Redesigning a nanobody against a Pseudomonas DUF7683 protein

The target is a DUF7683 domain-containing protein from Pseudomonas.

Target sequence: MKHKIMGVVDGDDFATYETTLGIDGEALAKIMNWSQKEDHLYDYELSAAQIEALEKACSIELPRNLLLFLTSSN

Starting nanobody: EVQLVESGGGVVQPGGSLRLSCAASGFYFSYSLMSWVRQAPGKGPEWVSWISGFSGRTFYADSVKGRFTISRDNSKNTLYLQMNSLRPEDTALYYCARDRLRPSYQEIEYSSQGTLVTVSS

Co-folded model of the target and the binder:
């Protein structure tokens, strides 16, 4: 299972920024407040609190000038 | 348990308007990408529109651009579709669904019965 952050410039419908998260699935599910196995099948817009938590958990810096989404794939 | 319940369908004349609602529960609605999909009798599903999470970014199929408006009220866990200038070809069963960012939106969960819209002269 790969987890990526996708960044979208306002007015675009596709990502111009991508980064793969180095995070285990349980830690990610806690940050995303996922309650069901199927929740990872969909994409999510990230809140400021979720962005901060991901930056801290993954020791990365994420761009705040883009709309940020979490996507998961096999 | 995830539930999506559509309402607001009915019979209208061409040029009329309807507002569909979708009540959501069992998942974190405010951050979920949501879409409307329709299925006309005897045809396959057609994607209509989607909306991002709390930022409210929207995208529409060409066939409905300028006539339909997707919106959401995250405080009420409710998704809406305002349909104006309705045409007979808009006749379909309308579903709301959780979705993915394009171009990867190939799987849509249909966990609802939909709401029927009939546009007849």
């Amino acid at each position: 299972m790969k987890h990526k952050i996708m960044g979208v410039v306002d007015g675009d419908d596709f990502a111009t920024y991508e980064t793969t998260l180095g995070i285990d699935g349980e830690a990610l599910a806690k940050i995303m407040n996922w309650s069901q196995k199927e929740d990872h099948l969909y994409d999510y817009e990230l809140s400021a609190a979720q962005i901060e938590a991901l930056e801290k958990a993954c020791s990365i810096e994420l761009p705040r000038n883009l709309l940020l989404f979490l996507t998961s794939s096999n | 348990e995830v539930q999506l319940v559509e309402s607001g369908g009915g019979v209208v004349q061409p040029g009329g308007s309807l507002r569909l609602s979708c009540a959501a529960s069992g998942f974190y609605f405010s951050y979920s990408l949501m879409s409307w999909v329709r299925q006309a009798p005897g045809k396959g599903p057609e994607w209509v529109s989607w909306i991002s999470g709390f930022s409210g970014r929207t995208f529409y199929a060409d066939s409905v651009k300028g006539r339909f408006t997707i919106s959401r009220d995250n405080s009420k866990n409710t998704l809406y579709l305002q349909m104006n200038s309705l045409r007979p070809e808009d006749t379909a069963l309308y579903y709301c669904a959780r979705d993915r960012l394009r171009p990867s939106y190939q799987e849509i969960e249909y966990s609802s019965q939909g709401t029927l819209v009939t546009v007849s002269s």

Every structure and binding outcome here is predicted by a computer model, not measured.

Step 1. Leu33Lys puts a positive charge where the binder's leucine rests against the target's Asp43, Tyr44 and Phe69. When it is introduced into the starting design, our baseline, predicted binding holds steady, and the change is not kept. Lysine still meets target Phe69 and forms a backbone hydrogen bond with Asp43, so its long carbon stem probably stands in for leucine. Elsewhere, the binder gains contact with target Val8 but loses links to Gln36 and Asp39.

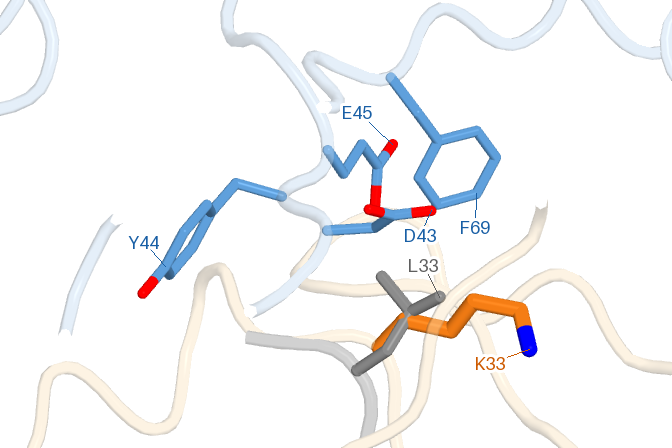
Leu33Lys beside target Asp43, Tyr44, Glu45 and Phe69, with the old side chain gray, the new one orange and target residues blue. The close-ups each come from a single predicted structure, whose polar contacts are dashed; the text goes by what most predictions agree on, which may be fewer bonds.

Step 2. Ser55Tyr enlarges a binder serine that hydrogen-bonds to target Glu45 through both backbone and side chain. Predicted engagement of the target wanes. The variant cannot be placed reliably, but a bulky ring probably cannot reproduce serine's short-range bond.

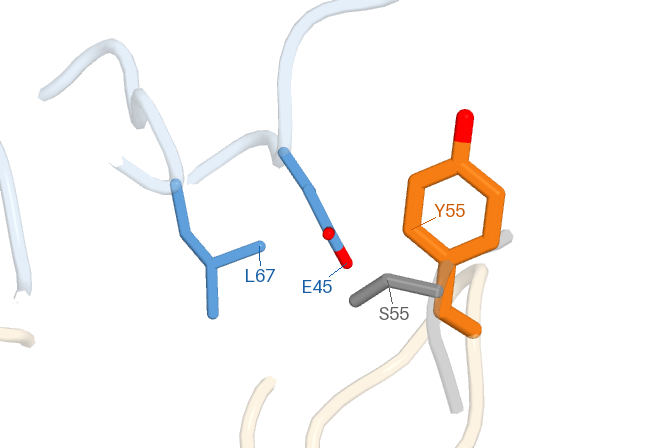
Ser55Tyr with target Glu45 and Leu67.

Step 3. Leu33Asn offers a polar amide to the leucine's target partners, Asp43, Tyr44 and Phe69. My read of the prediction: probably a loss in affinity. No clear bound arrangement emerges, though an amide is plausibly a poor match for aromatic rings that had hydrocarbon beside them.

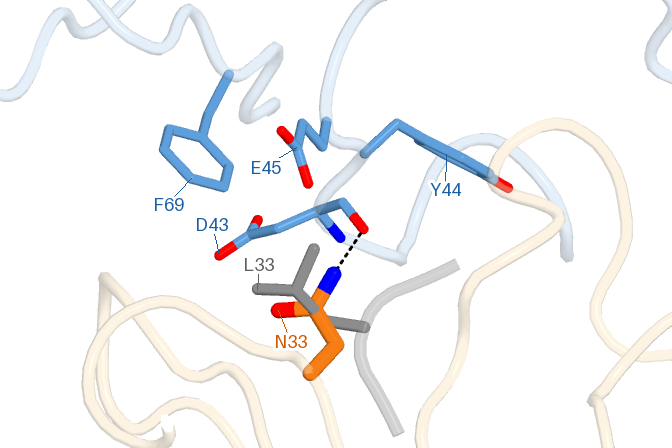
Leu33Asn with target Asp43, Tyr44, Glu45 and Phe69.

Step 4. Leu33Ser shrinks the same binder leucine, next to target Tyr44 and Phe69, to a small polar residue. This variant is expected to bind more weakly than the baseline. Its contacts are uncertain, but serine may be too short to reach the rings.

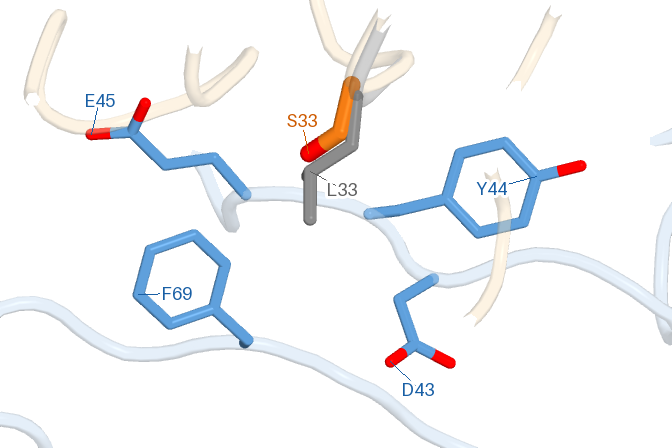
Leu33Ser laid onto the earlier pose, near target Asp43, Tyr44 and Phe69.

Step 5. Tyr31Arg replaces a binder tyrosine that lies against target Ser47 and Gln50 and pairs backbone to backbone with Glu45. The variant shows reduced binding in the model. With no dependable structure, I can only infer that a flexible, charged chain fits this surface less well than a flat ring.

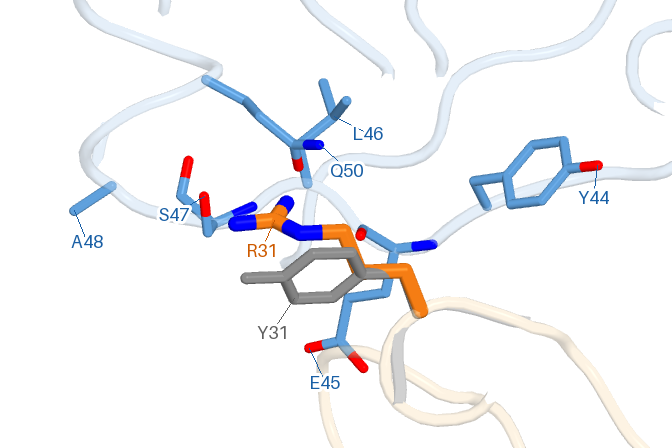
Tyr31Arg laid onto the earlier pose, near target Glu45, Ser47 and Gln50.

Step 6. Arg98Lys keeps the charge of a binder arginine that forms a salt bridge with target Asp39 and leans on Tyr42. Under this change, computed affinity goes down. The geometry is unresolved, but arginine's broad, flat tip may serve the acid and the ring together in a way lysine cannot.

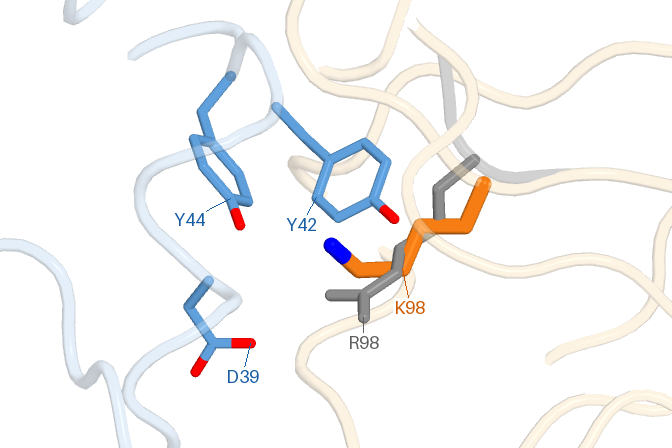
Arg98Lys laid onto the earlier pose, near target Asp39, Tyr42 and Tyr44.

Step 7. Gly53Ala adds a methyl group to a binder glycine whose backbone hydrogen-bonds to target Glu45. When it enters the baseline, predicted binding declines. The model settles on no clear complex. Perhaps the methyl crowds the loop or disfavors a backbone shape that glycine adopts easily.

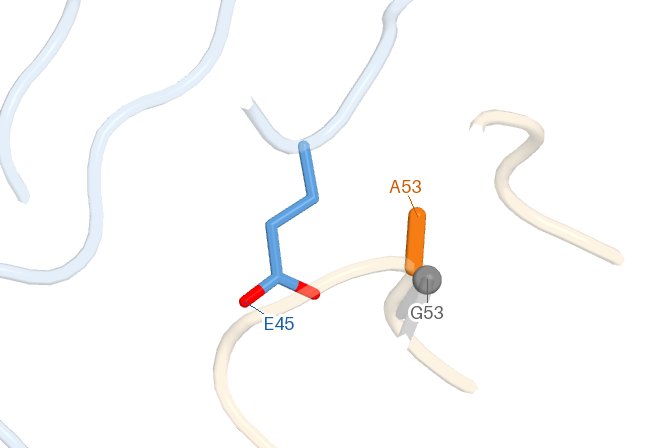
Gly53Ala laid onto the earlier pose, near target Glu45.

Step 8. Tyr31Lys swaps the binder ring beside target Ser47 and Gln50 for a slender chain ending in an amine. Modelled engagement weakens. New contacts cannot be assigned, but lysine and arginine together suggest that positive charge does not make up for the ring, even on an acidic target.

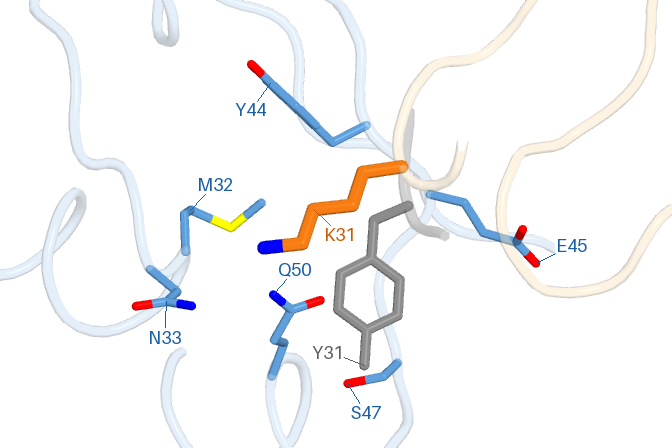
Tyr31Lys with target Met32, Tyr44, Glu45, Ser47 and Gln50.

Step 9. Ser32Met lengthens a binder residue that only grazes target Asp43 and Tyr44. The prediction reads as a probable loss in affinity. The variant's placement is uncertain, and there may simply be too little room for methionine. A light contact need not mean an empty pocket.

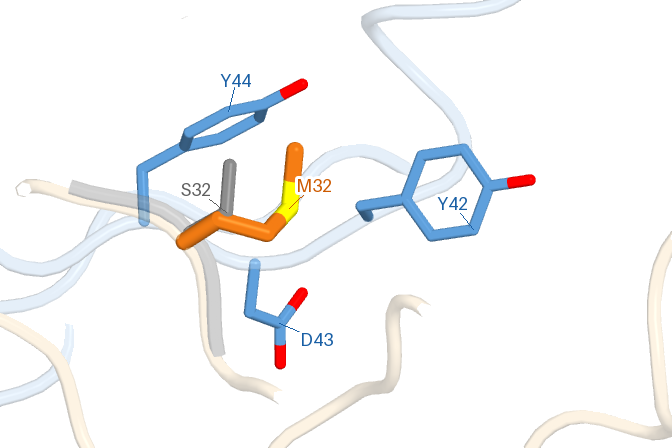
Ser32Met with target Tyr42, Asp43 and Tyr44.

Step 10. Ser55Asp puts an acid in place of the binder hydroxyl that bonds to target Glu45. The variant is expected to show weaker binding than the baseline. There is no trustworthy structure to inspect, but aspartate would likely repel the glutamate and, like tyrosine, fail to supply a compact hydrogen-bond donor.

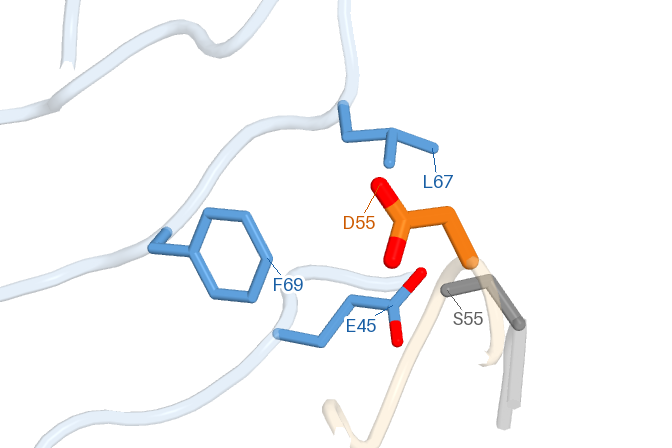
Ser55Asp laid onto the earlier pose, near target Glu45, Leu67 and Phe69.

Step 11. Arg98Glu reverses the charge of the binder residue that pairs with target Asp39 and touches Tyr42. The variant shows reduced predicted binding. Its bound position is unclear, though turning a salt bridge into a meeting of two acids is a likely cost, on top of losing arginine's shape.

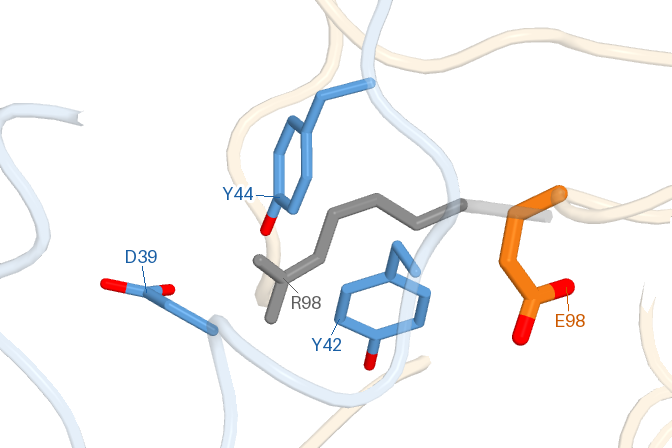
Arg98Glu with target Asp39, Tyr42 and Tyr44.

Step 12. Arg57Lys alters a binder arginine that makes a salt bridge with target Asp10 and sits against Leu67. Computed affinity holds steady, and the baseline keeps arginine. Lysine preserves both interactions, while binder Leu101 picks up target Val8. Unlike position 98, this site seems content with either long, positive side chain.

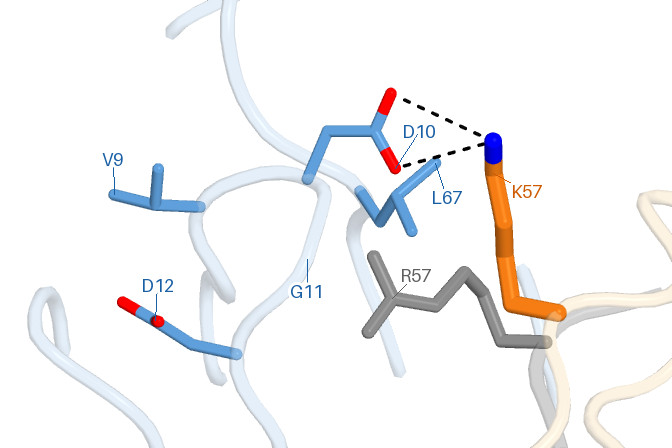
Arg57Lys with target Asp10, Asp12 and Leu67.

Step 13. Leu33Ala trims the binder side chain touching target Asp43, Tyr44 and Phe69 to a methyl group. With it in the baseline, predicted binding declines. No reliable complex results, but the outcome suggests that being nonpolar is not enough here and that reach matters too.

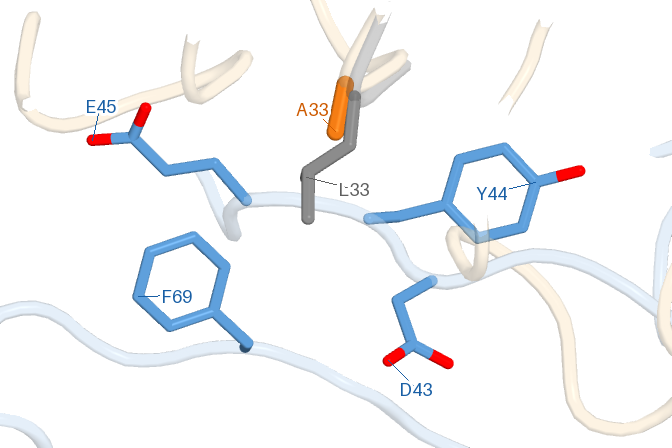
Leu33Ala laid onto the earlier pose, near target Asp43, Tyr44 and Phe69.

Step 14. Tyr28Pro exchanges a binder tyrosine resting on target Asn33 for proline. Predicted engagement intensifies greatly, and this variant becomes the baseline. Proline itself only brushes target Met32, Trp34 and Tyr44. However, binder Tyr31 now lies against target Met32 and hydrogen-bonds to its backbone, and binder Ser32 settles against target Tyr44. Binder Gly26, Leu33 and Ser52 lose contacts with target Gln36, Tyr44 and Phe69, respectively. Proline restricts the backbone, so it may work by shaping the loop and seating its neighbors better.

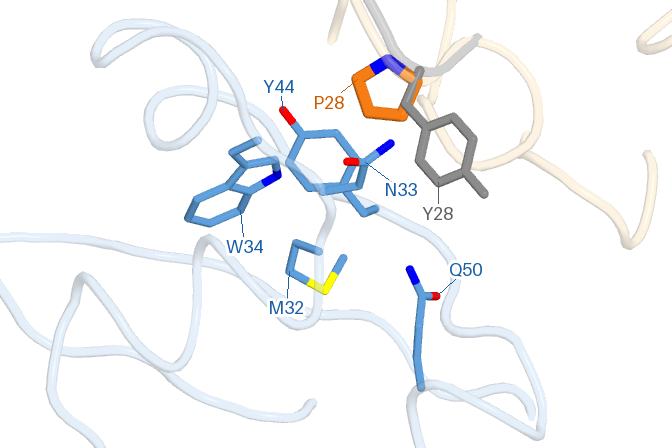
Tyr28Pro with target Met32, Asn33, Trp34 and Tyr44.

Step 15. Leu33Thr, made with Pro28 in place, changes a binder leucine that now touches target Asp43 and Phe69. My read of the model: probably a large loss in affinity. The contacts cannot be pinned down, but threonine, like asparagine, serine and alanine, presumably lacks the hydrocarbon reach that leucine and lysine share.

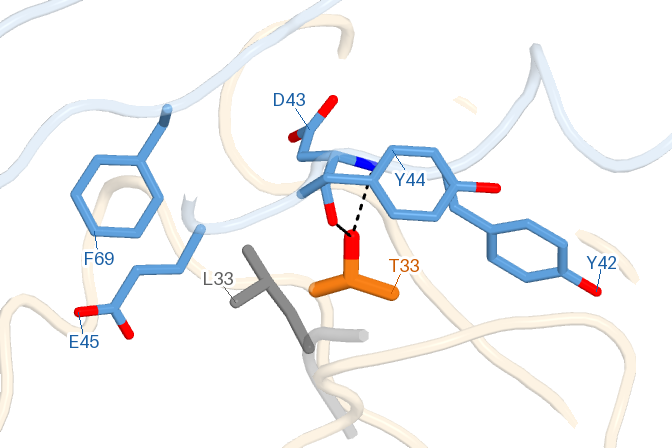
Leu33Thr with target Asp43, Tyr44 and Phe69.

Step 16. Arg102Tyr replaces a binder arginine that, in the current baseline, makes only glancing contact with target Phe14. The variant is expected to bind more strongly, and the change joins Tyr28Pro in the baseline. Tyrosine hydrogen-bonds to the backbone of target Ala15, and binder Leu33 regains target Tyr44. The stiff ring probably holds its hydroxyl in a useful place where the flexible arginine contributed little.

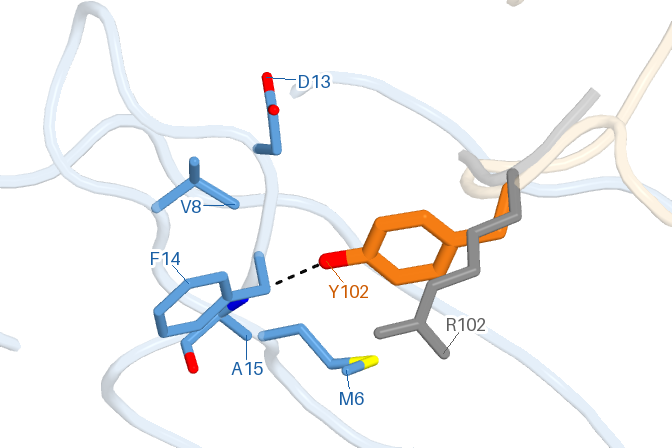
Arg102Tyr with target Asp13, Phe14 and Ala15.

Step 17. Leu101Pro changes a binder leucine that nestles among target Met6, Asp43, Phe69 and Thr71, with a backbone hydrogen bond to Asp43. Computed affinity goes down sharply. Proline makes no lasting contact with the target, probably because it has neither leucine's reach nor a backbone NH. Other contacts shift too: binder Ser32 leaves target Tyr44, and binder Asp99 bonds to the backbone of target Asp43, with the two negative charges close together.

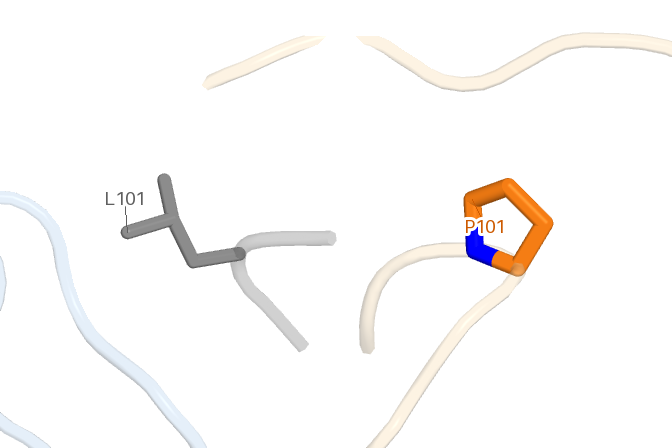
Leu101Pro, with the old binder laid onto the new pose.

Step 18. Leu101Asn places a similarly sized polar residue at the leucine's site beside target Met6, Asp43, Phe69 and Thr71. When it is introduced, predicted binding declines steeply. The model offers no firm placement. Asparagine retains a backbone NH, so the loss points to a need for nonpolar packing.

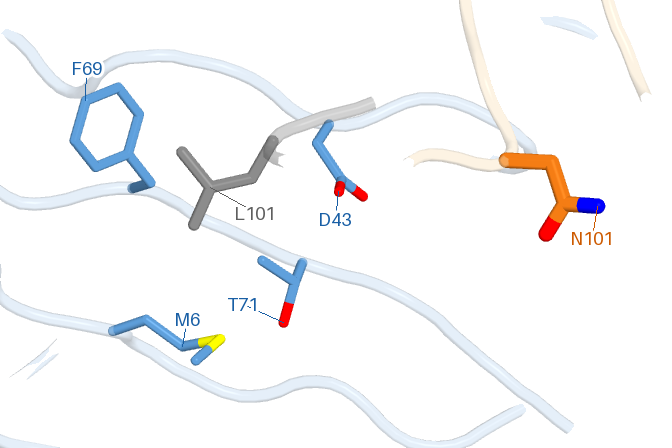
Leu101Asn laid onto the earlier pose, near target Met6, Asp43, Phe69 and Thr71.

Step 19. Leu101Arg brings a long, positive side chain to the same binder position, where leucine touches target Asp43 as well as Met6, Phe69 and Thr71. Modelled engagement wanes dramatically. The structure is again uncertain, but any attraction to the acid seems outweighed by the cost of fitting a large charged group against methionine and phenylalanine.

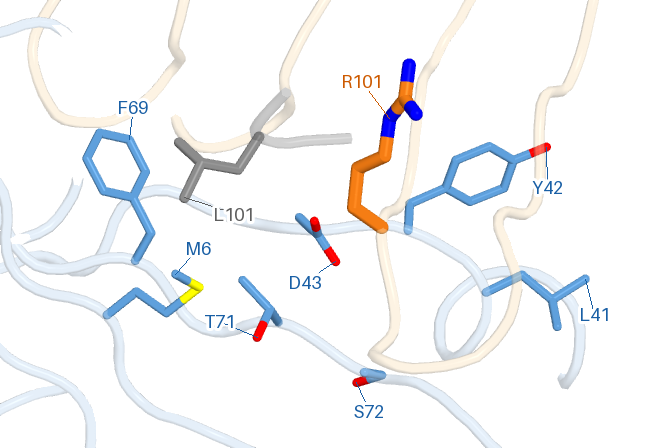
Leu101Arg laid onto the earlier pose, near target Met6, Asp43, Phe69 and Thr71.

The best design overall is Tyr28Pro + Arg102Tyr. It is predicted to bind far better than the starting nanobody, and its interface is modelled with confidence.

Final sequence: EVQLVESGGGVVQPGGSLRLSCAASGFPFSYSLMSWVRQAPGKGPEWVSWISGFSGRTFYADSVKGRFTISRDNSKNTLYLQMNSLRPEDTALYYCARDRLYPSYQEIEYSSQGTLVTVSS

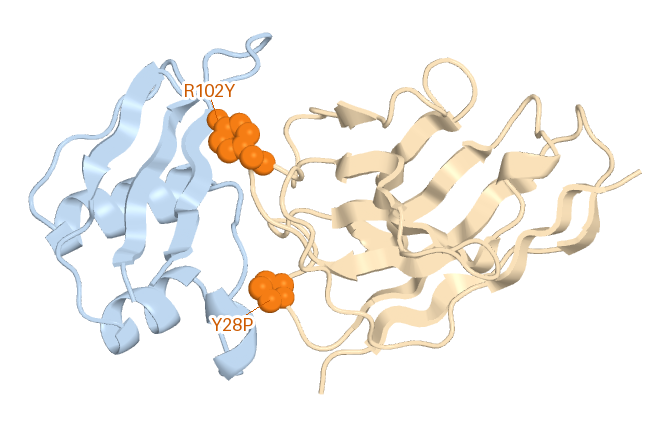
The whole final complex, with the target pale blue, the binder pale orange and the side chains from Tyr28Pro + Arg102Tyr as orange spheres.

So what does this target want from a binder? The predictions favor a hydrogen-bonded grip on the target's stretch from Tyr42 to Glu45, with nonpolar packing alongside. The backbones of binder Tyr31, Gly53, Phe54 and Ser55 all bond to target Glu45, and binder Glu109 bonds to target Tyr42, although positions 54 and 109 were never varied. Binder Leu33 and Leu101 both cover target Phe69. Position 33 appears to need a long hydrocarbon portion, as in leucine or lysine, while position 101 strongly prefers leucine to every alternative tried.

Around that core, the predictions favor a binder with tyrosine at 31, a small serine at 32 and 55, and glycine at 53. Arginine is preferred at 98, facing target Asp39, whereas 57 accepts arginine or lysine. The modelled gains come from proline at 28, which seems to help its neighbors meet target Met32 and Tyr44, and tyrosine at 102, which reaches the backbone of target Ala15.

On the binder, the predictions argue against short side chains at 33, added bulk at 32, 53 or 55, and acids at 55 or 98, where they would face the target's own. They also discourage positive charge at 31 or 101, however acidic the surrounding surface looks, and proline or a polar amide at 101, where leucine engages the target through both its backbone and its side chain.